# Designing a minibinder against cytochrome B5

The target is cytochrome B5 from Candidatus Schekmanbacteria, possibly a single domain of it. The site combines short helices and loops, with acidic side chains among hydrophobic patches.

Target sequence: MNEKVFDEAELKKFDGKEGRKAYVAVNGKVYDITESDLWQDGEHGGIHVAGQDLTDEIDNGPHGEDIMENWPVVGTFKS

Starting binder, 94 residues: GEPRLSERERRRIVAQYRRFIATGKPARYERALRRLARRTRSPRMRAIFEAGLEFLRAAREGRLAELLRTPRGARYYKEANQDPSLFAQVFAAR

Backbone model:
Amino acid sequence: MNEKVFDEAELKKFDGKEGRKAYVAVNGKVYDITESDLWQDGEHGGIHVAGQDLTDEIDNGPHGEDIMENWPVVGTFKS
Amino acid sequence: GEPRLSERERRRIVAQYRRFIATGKPARYERALRRLARRTRSPRMRAIFEAGLEFLRAAREGRLAELLRTPRGARYYKEANQDPSLFAQVFAAR
């Protein structure tokens, strides 16, 4: 198997703090959003959402999962 | 070339916004976009937040399909649709 599987604890490690990558899970896939411009807030307001499953937020927003189509997939998520 | 959206894509997007307005939290989303637009120091991010507000307004007024037919509307949709952390910030903010 070449695909990394994240659980909640592993996903939380990628919180975008201290130079770490910023990952989020959406509908069972884990995406690398490190290059998001919304992390530019000097406080951790935007960064504190990395390391989390955002499925409900995406499903309940005005966009479908296609919002994620331009972000790299780095694995799958097992909640 | 300027980005374009097919008729099928435009219909899908209009349906997504209609569903969101009927069953989501559009007032909370609108307030968050306004707050983020005021706070950001990035002209690019401000434009993204303002496009989100314009799209929500257009959907409420029944003119989103027309907006999406324009190259400007297609580009704004793709830019506003580029960053999932907007929704995460909406739900994380107090």

Every structure and binding effect here is a model's informed estimate, not a measurement. Each trial changes the binder and is compared with the running best, initially the starting design.

## D83→E

Should we expect D83→E to boost binding? No, a decline is predicted. Binder loop residue D83 hydrogen-bonds to target S36 and touches L38. With glutamate, the binder has no reliable placement, suggesting that the extra length fits poorly.

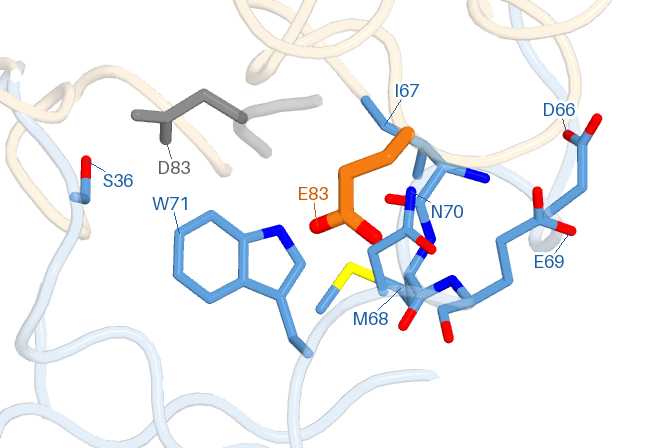
D83→E overlaid on the earlier pose near target S36 and W71, with the old side chain gray, the new orange and target residues blue. Dashes in these pictures mark polar contacts in a single prediction; some don't hold up in repeat predictions, and the text doesn't count them.

## Q89→L

Does Q89→L weaken or strengthen binding? It is predicted to weaken it. In helix 6, Q89 only grazes target L38, G46 and V49, yet leucine leaves the docking uncertain. Such faint contacts do not explain the loss.

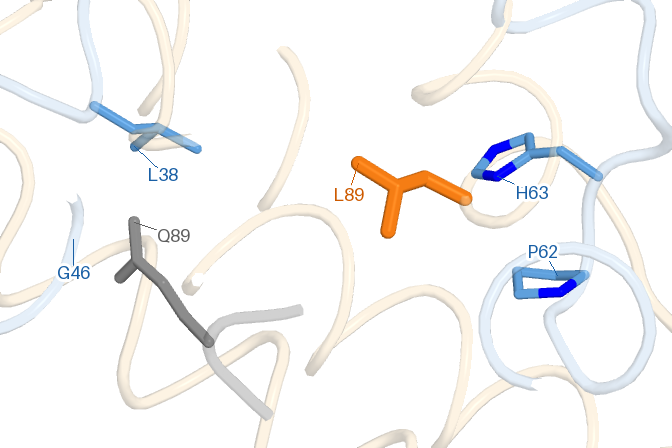
Q89→L overlaid on the earlier pose, with target L38 and G46.

## Q16→N

What effect does Q16→N have? A strongly favourable one, in the model. In helix 1, glutamine merely brushes target P62, H63 and D66, whereas asparagine hydrogen-bonds to H63 and D66 and rests against H63. The shorter amide probably sits better against this loop. N16 is carried forward.

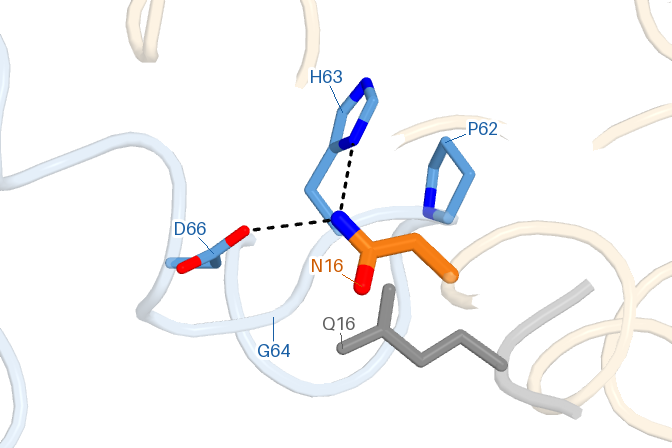
Q16→N beside target H63 and D66.

## N81→L

Is N81→L likely to boost binding? No, expect a decline. N81, in helix 5, holds target H63 through packing and both side-chain and backbone hydrogen bonds. Leucine keeps only the backbone bond, so the polar side chain appears to matter.

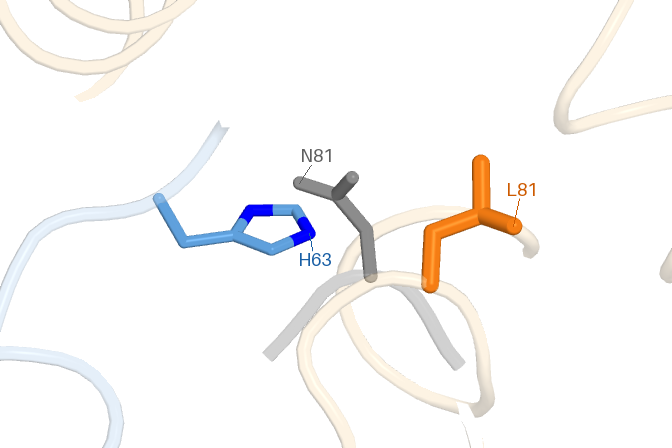
N81→L beside target H63.

## Q82→R

Does Q82→R weaken or strengthen binding? It strengthens predicted binding. Like glutamine, arginine at this helix 5 position touches target I67 and hydrogen-bonds to N70. It adds packing against N70 and a backbone hydrogen bond to W71, perhaps helped by its longer reach. R82 is kept.

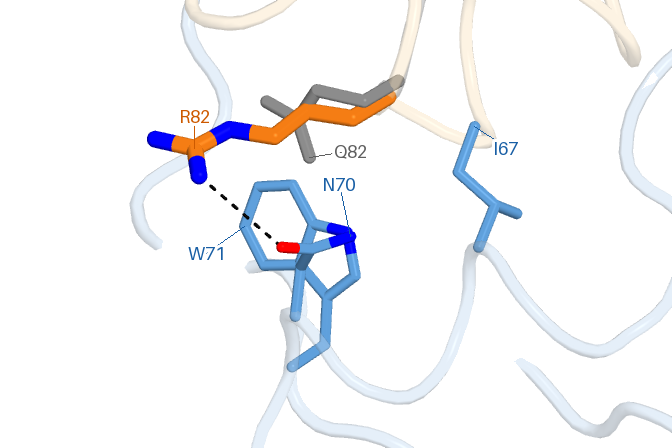
Q82→R with target I67, N70 and W71.

## G24→E + S85→V + F87→I

How do G24→E + S85→V + F87→I affect binding? Modelled binding improves. In helix 6, V85 trades serine's hydrogen bond to target S36 for hydrophobic contact with L38 and W39. I87 keeps target I58 and H63, leaves P62 and I67, and reaches E57.

Position 24 makes no lasting contact either way, but neighbouring K25 now hydrogen-bonds to target N60. Binder N16 loses its hydrogen bond to target H63. All three changes are kept, though none can be credited alone.

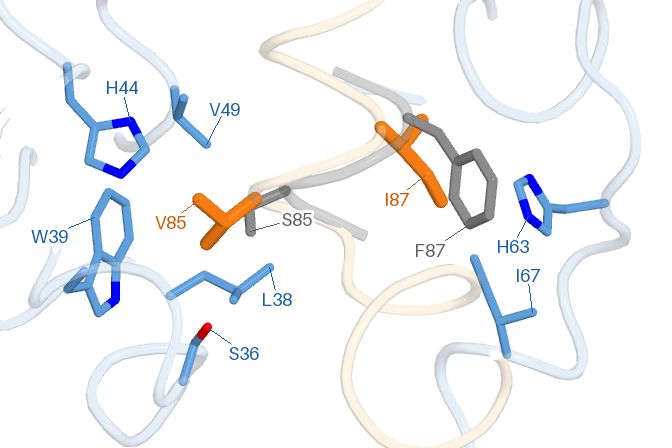
S85→V and F87→I with target L38, W39 and H63.

## Y77→K

Should we expect a boost from Y77→K? No, expect a steep decline. The helix 5 tyrosine skims target D66 and I67, while lysine forms a salt bridge with E69. However, binder N81 loses its hydrogen bonds to target H63, which may outweigh the new charge pair.

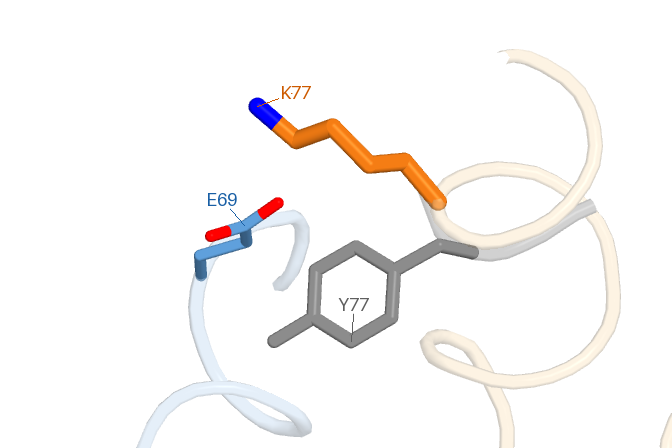
Y77→K near target E69, with the old binder overlaid on the new pose.

## R41→S + D83→E + A92→G

Do R41→S + D83→E + A92→G weaken or strengthen binding? They greatly weaken it in the prediction, and the binder shifts. Positions 41 and 92 have little or no target contact before or after. E83 retains target S36 and L38 and bonds to the backbone of D37, but approaches that residue's negative charge. Repulsion may contribute, although the three changes cannot be separated.

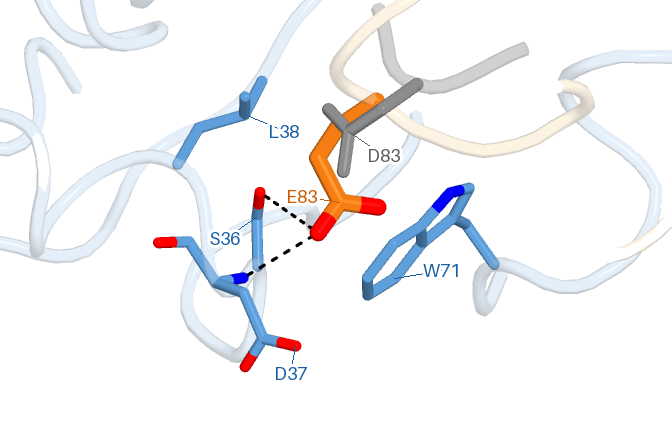
D83→E with target S36, D37 and L38.

## A92→V

What does A92→V do to binding? The computed effect is unfavourable. In helix 6, valine reaches target V49, where alanine had no stable contact. Meanwhile, binder K25 and N81 lose hydrogen bonds to target N60 and H63, respectively, suggesting that the added bulk disturbs the fit elsewhere.

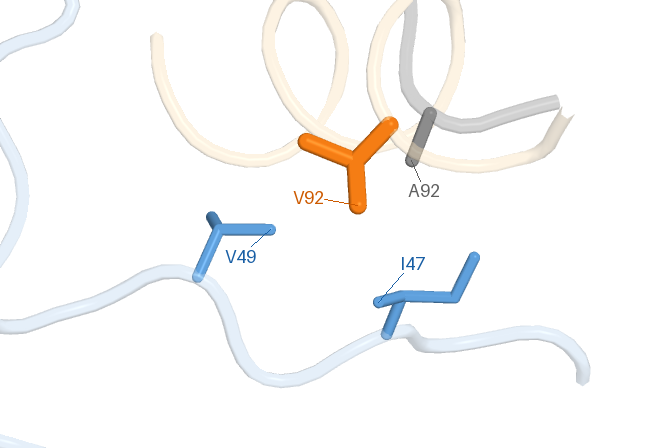
A92→V near target I47 and V49.

## Y29→L + P84→V + F91→A

Are Y29→L + P84→V + F91→A likely to boost binding? No, a large drop is predicted, with a shifted pose. L29 still touches target P62. In helix 6, V84 gives up proline's seat against target I33, M68 and W71 and only grazes L38. A91 exchanges phenylalanine's contacts with target E57, N60 and G61 for I47. The combined loss of packing is a plausible cause.

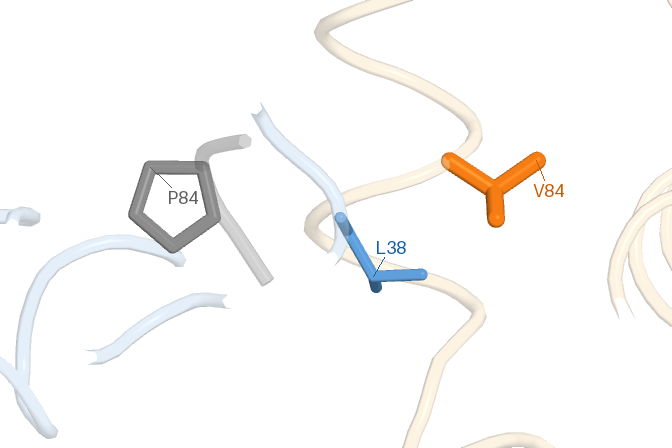
P84→V near target L38, with the old binder overlaid on the new pose.

## R12→Q + A80→S + R82→L

Do R12→Q + A80→S + R82→L weaken or strengthen binding? Predicted binding is much weaker. Q12, in helix 1, loses arginine's salt bridge and packing with target D66. S80 loses a faint touch on target L38, while L82 still meets I67. Removing positive charge beside an acidic surface may hurt, but no change is tested alone.

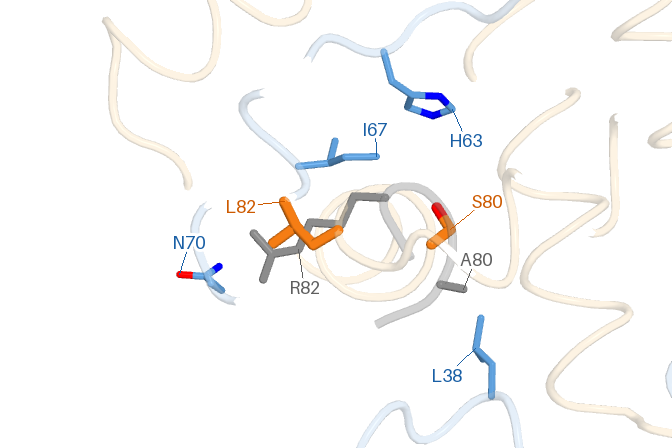
A80→S and R82→L with target L38, I67 and N70.

## F20→I + K25→E + I87→V

What follows from F20→I + K25→E + I87→V? Modelled binding suffers badly, and no dependable pose emerges. Previously, F20 covered target N60, G61 and P62, K25 bonded to N60, and I87 met E57, I58 and H63. Smaller hydrophobic groups and a negative charge near acidic residues could each contribute.

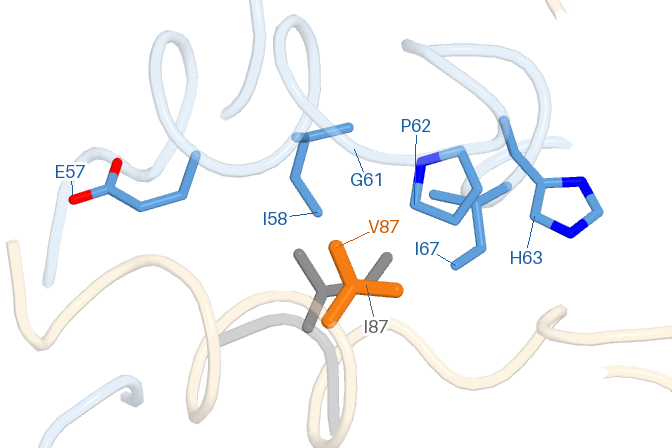
I87→V with target E57, I58 and H63.

## Y29→H

Should Y29→H boost binding? No, expect a sharp decline. Both rings rest on target P62 from helix 2, so the contacts explain little. The smaller, more polar histidine may cover the proline less well.

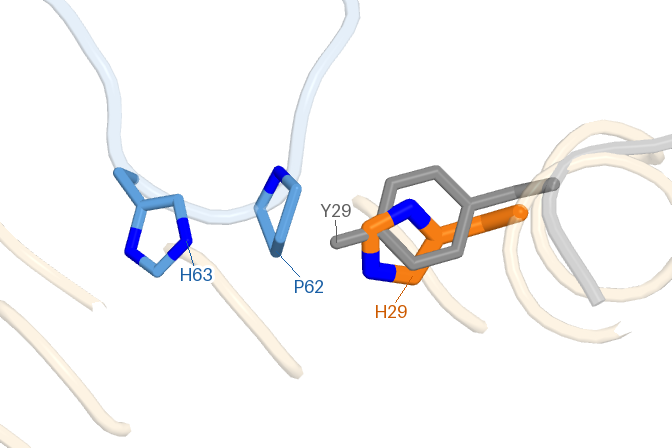
Y29→H beside target P62 and H63.

## D83→K

Does D83→K weaken or strengthen binding? It weakens it greatly in the model. Lysine loses the hydrogen bond to target S36 and lies against E35, L38, W39 and W71 as the binder shifts. Since glutamate also fares worse, this position seems to need aspartate's short reach.

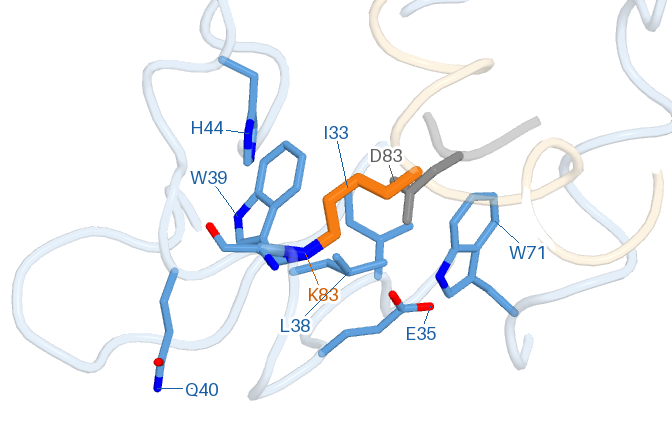
D83→K with target E35, L38, W39 and W71.

## N16→Y

How does N16→Y affect binding? The prediction is strongly unfavourable. Tyrosine retains contact with target H63 and adds packing and a hydrogen bond with D66. But binder N81 loses its packing and side-chain bond to target H63, so the large ring may crowd that loop.

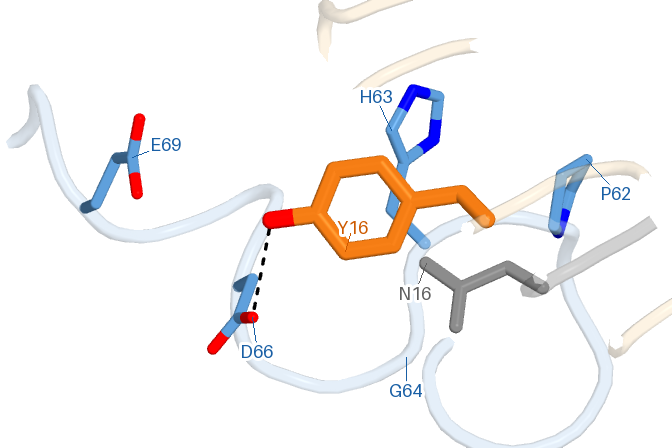
N16→Y with target H63 and D66.

## Y17→M

Can we expect Y17→M to boost binding? No, a large decline is predicted. In helix 1, methionine keeps tyrosine's contact with target P62 and adds H63, but binder F20, N81 and I87 lose contacts. A rigid ring may support the surrounding interface better than a flexible chain.

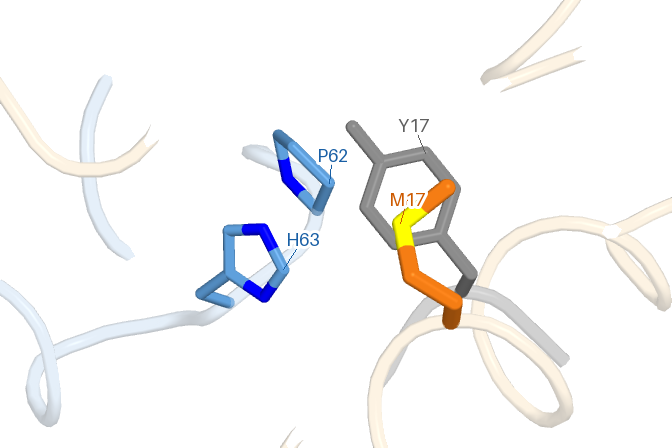
Y17→M beside target P62 and H63.

## K25→P

Does K25→P weaken or strengthen binding? It weakens computed binding. Proline in helix 2 loses lysine's hydrogen bond and packing with target N60, probably because it has neither the reach nor a hydrogen-bond donor.

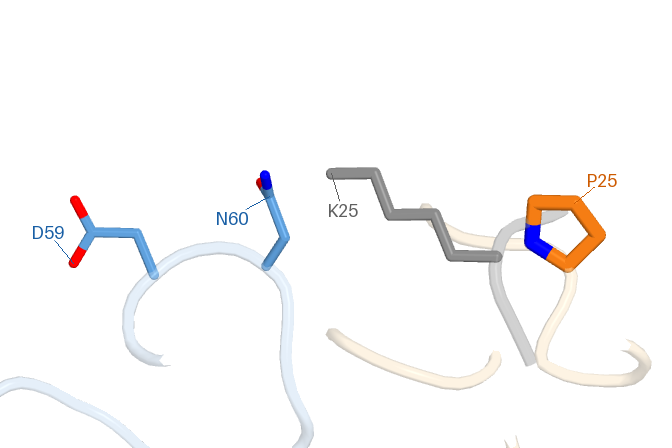
K25→P near target D59 and N60.

## A88→I

What effect does A88→I have? Predicted binding is about unchanged, so A88 stays. In helix 6, isoleucine keeps alanine's contacts with target V49 and L54 and adds H48. Binder I87 loses target I58, which may offset the gain.

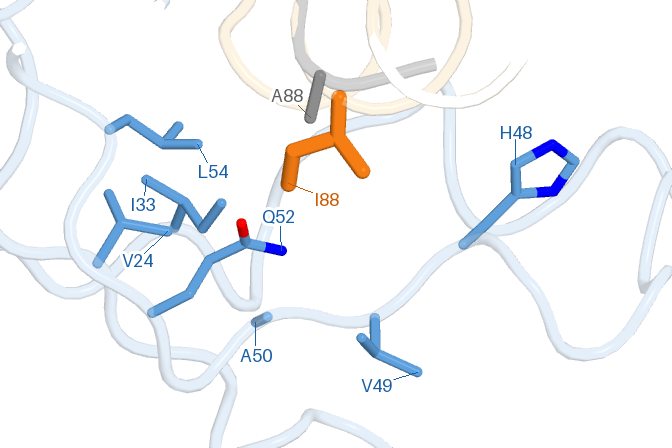
A88→I with target H48, V49 and L54.

## What this target wants from a binder

The overall best carries Q16→N + G24→E + Q82→R + S85→V + F87→I. It is predicted to bind far better than the start, with a confidently modelled interface.

Final binder: GEPRLSERERRRIVANYRRFIATEKPARYERALRRLARRTRSPRMRAIFEAGLEFLRAAREGRLAELLRTPRGARYYKEANRDPVLIAQVFAAR

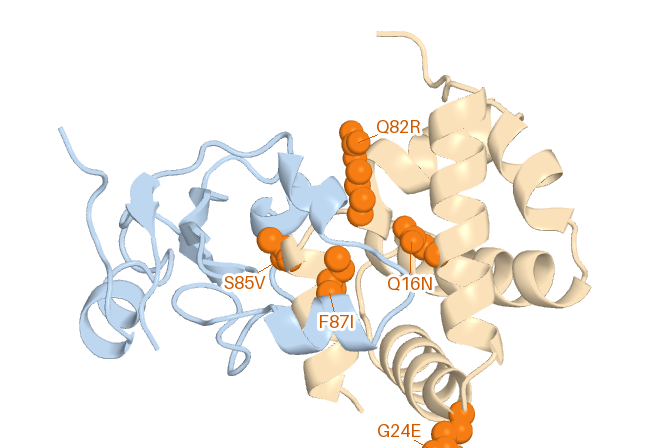
The final complex, with the target pale blue, the binder pale orange and the changed side chains as orange spheres.

The predictions favour a close fit around the target loop from N60 to H63. On the binder, that means compact amides at 16 and 81 against target H63, and aromatic rings at 17, 20 and 29 over P62. Binder K25 supplies a long hydrogen-bond donor for target N60.

They also favour short, acidic D83 beside target S36, followed by a hydrophobic helix face of P84, V85, I87, A88 and F91, with position 88 tolerating isoleucine. Binder R12 pairs with target D66, and R82 lies against target I67. The evidence for positions 12, 20, 84, 85, 87 and 91 comes only from combined changes.

The predictions argue against longer side chains at 16 or 83, replacing the tyrosines at 17, 29 or 77, and more hydrophobic residues at 89 or 92. A new contact offers little when the binder's hold on target H63 loosens in exchange.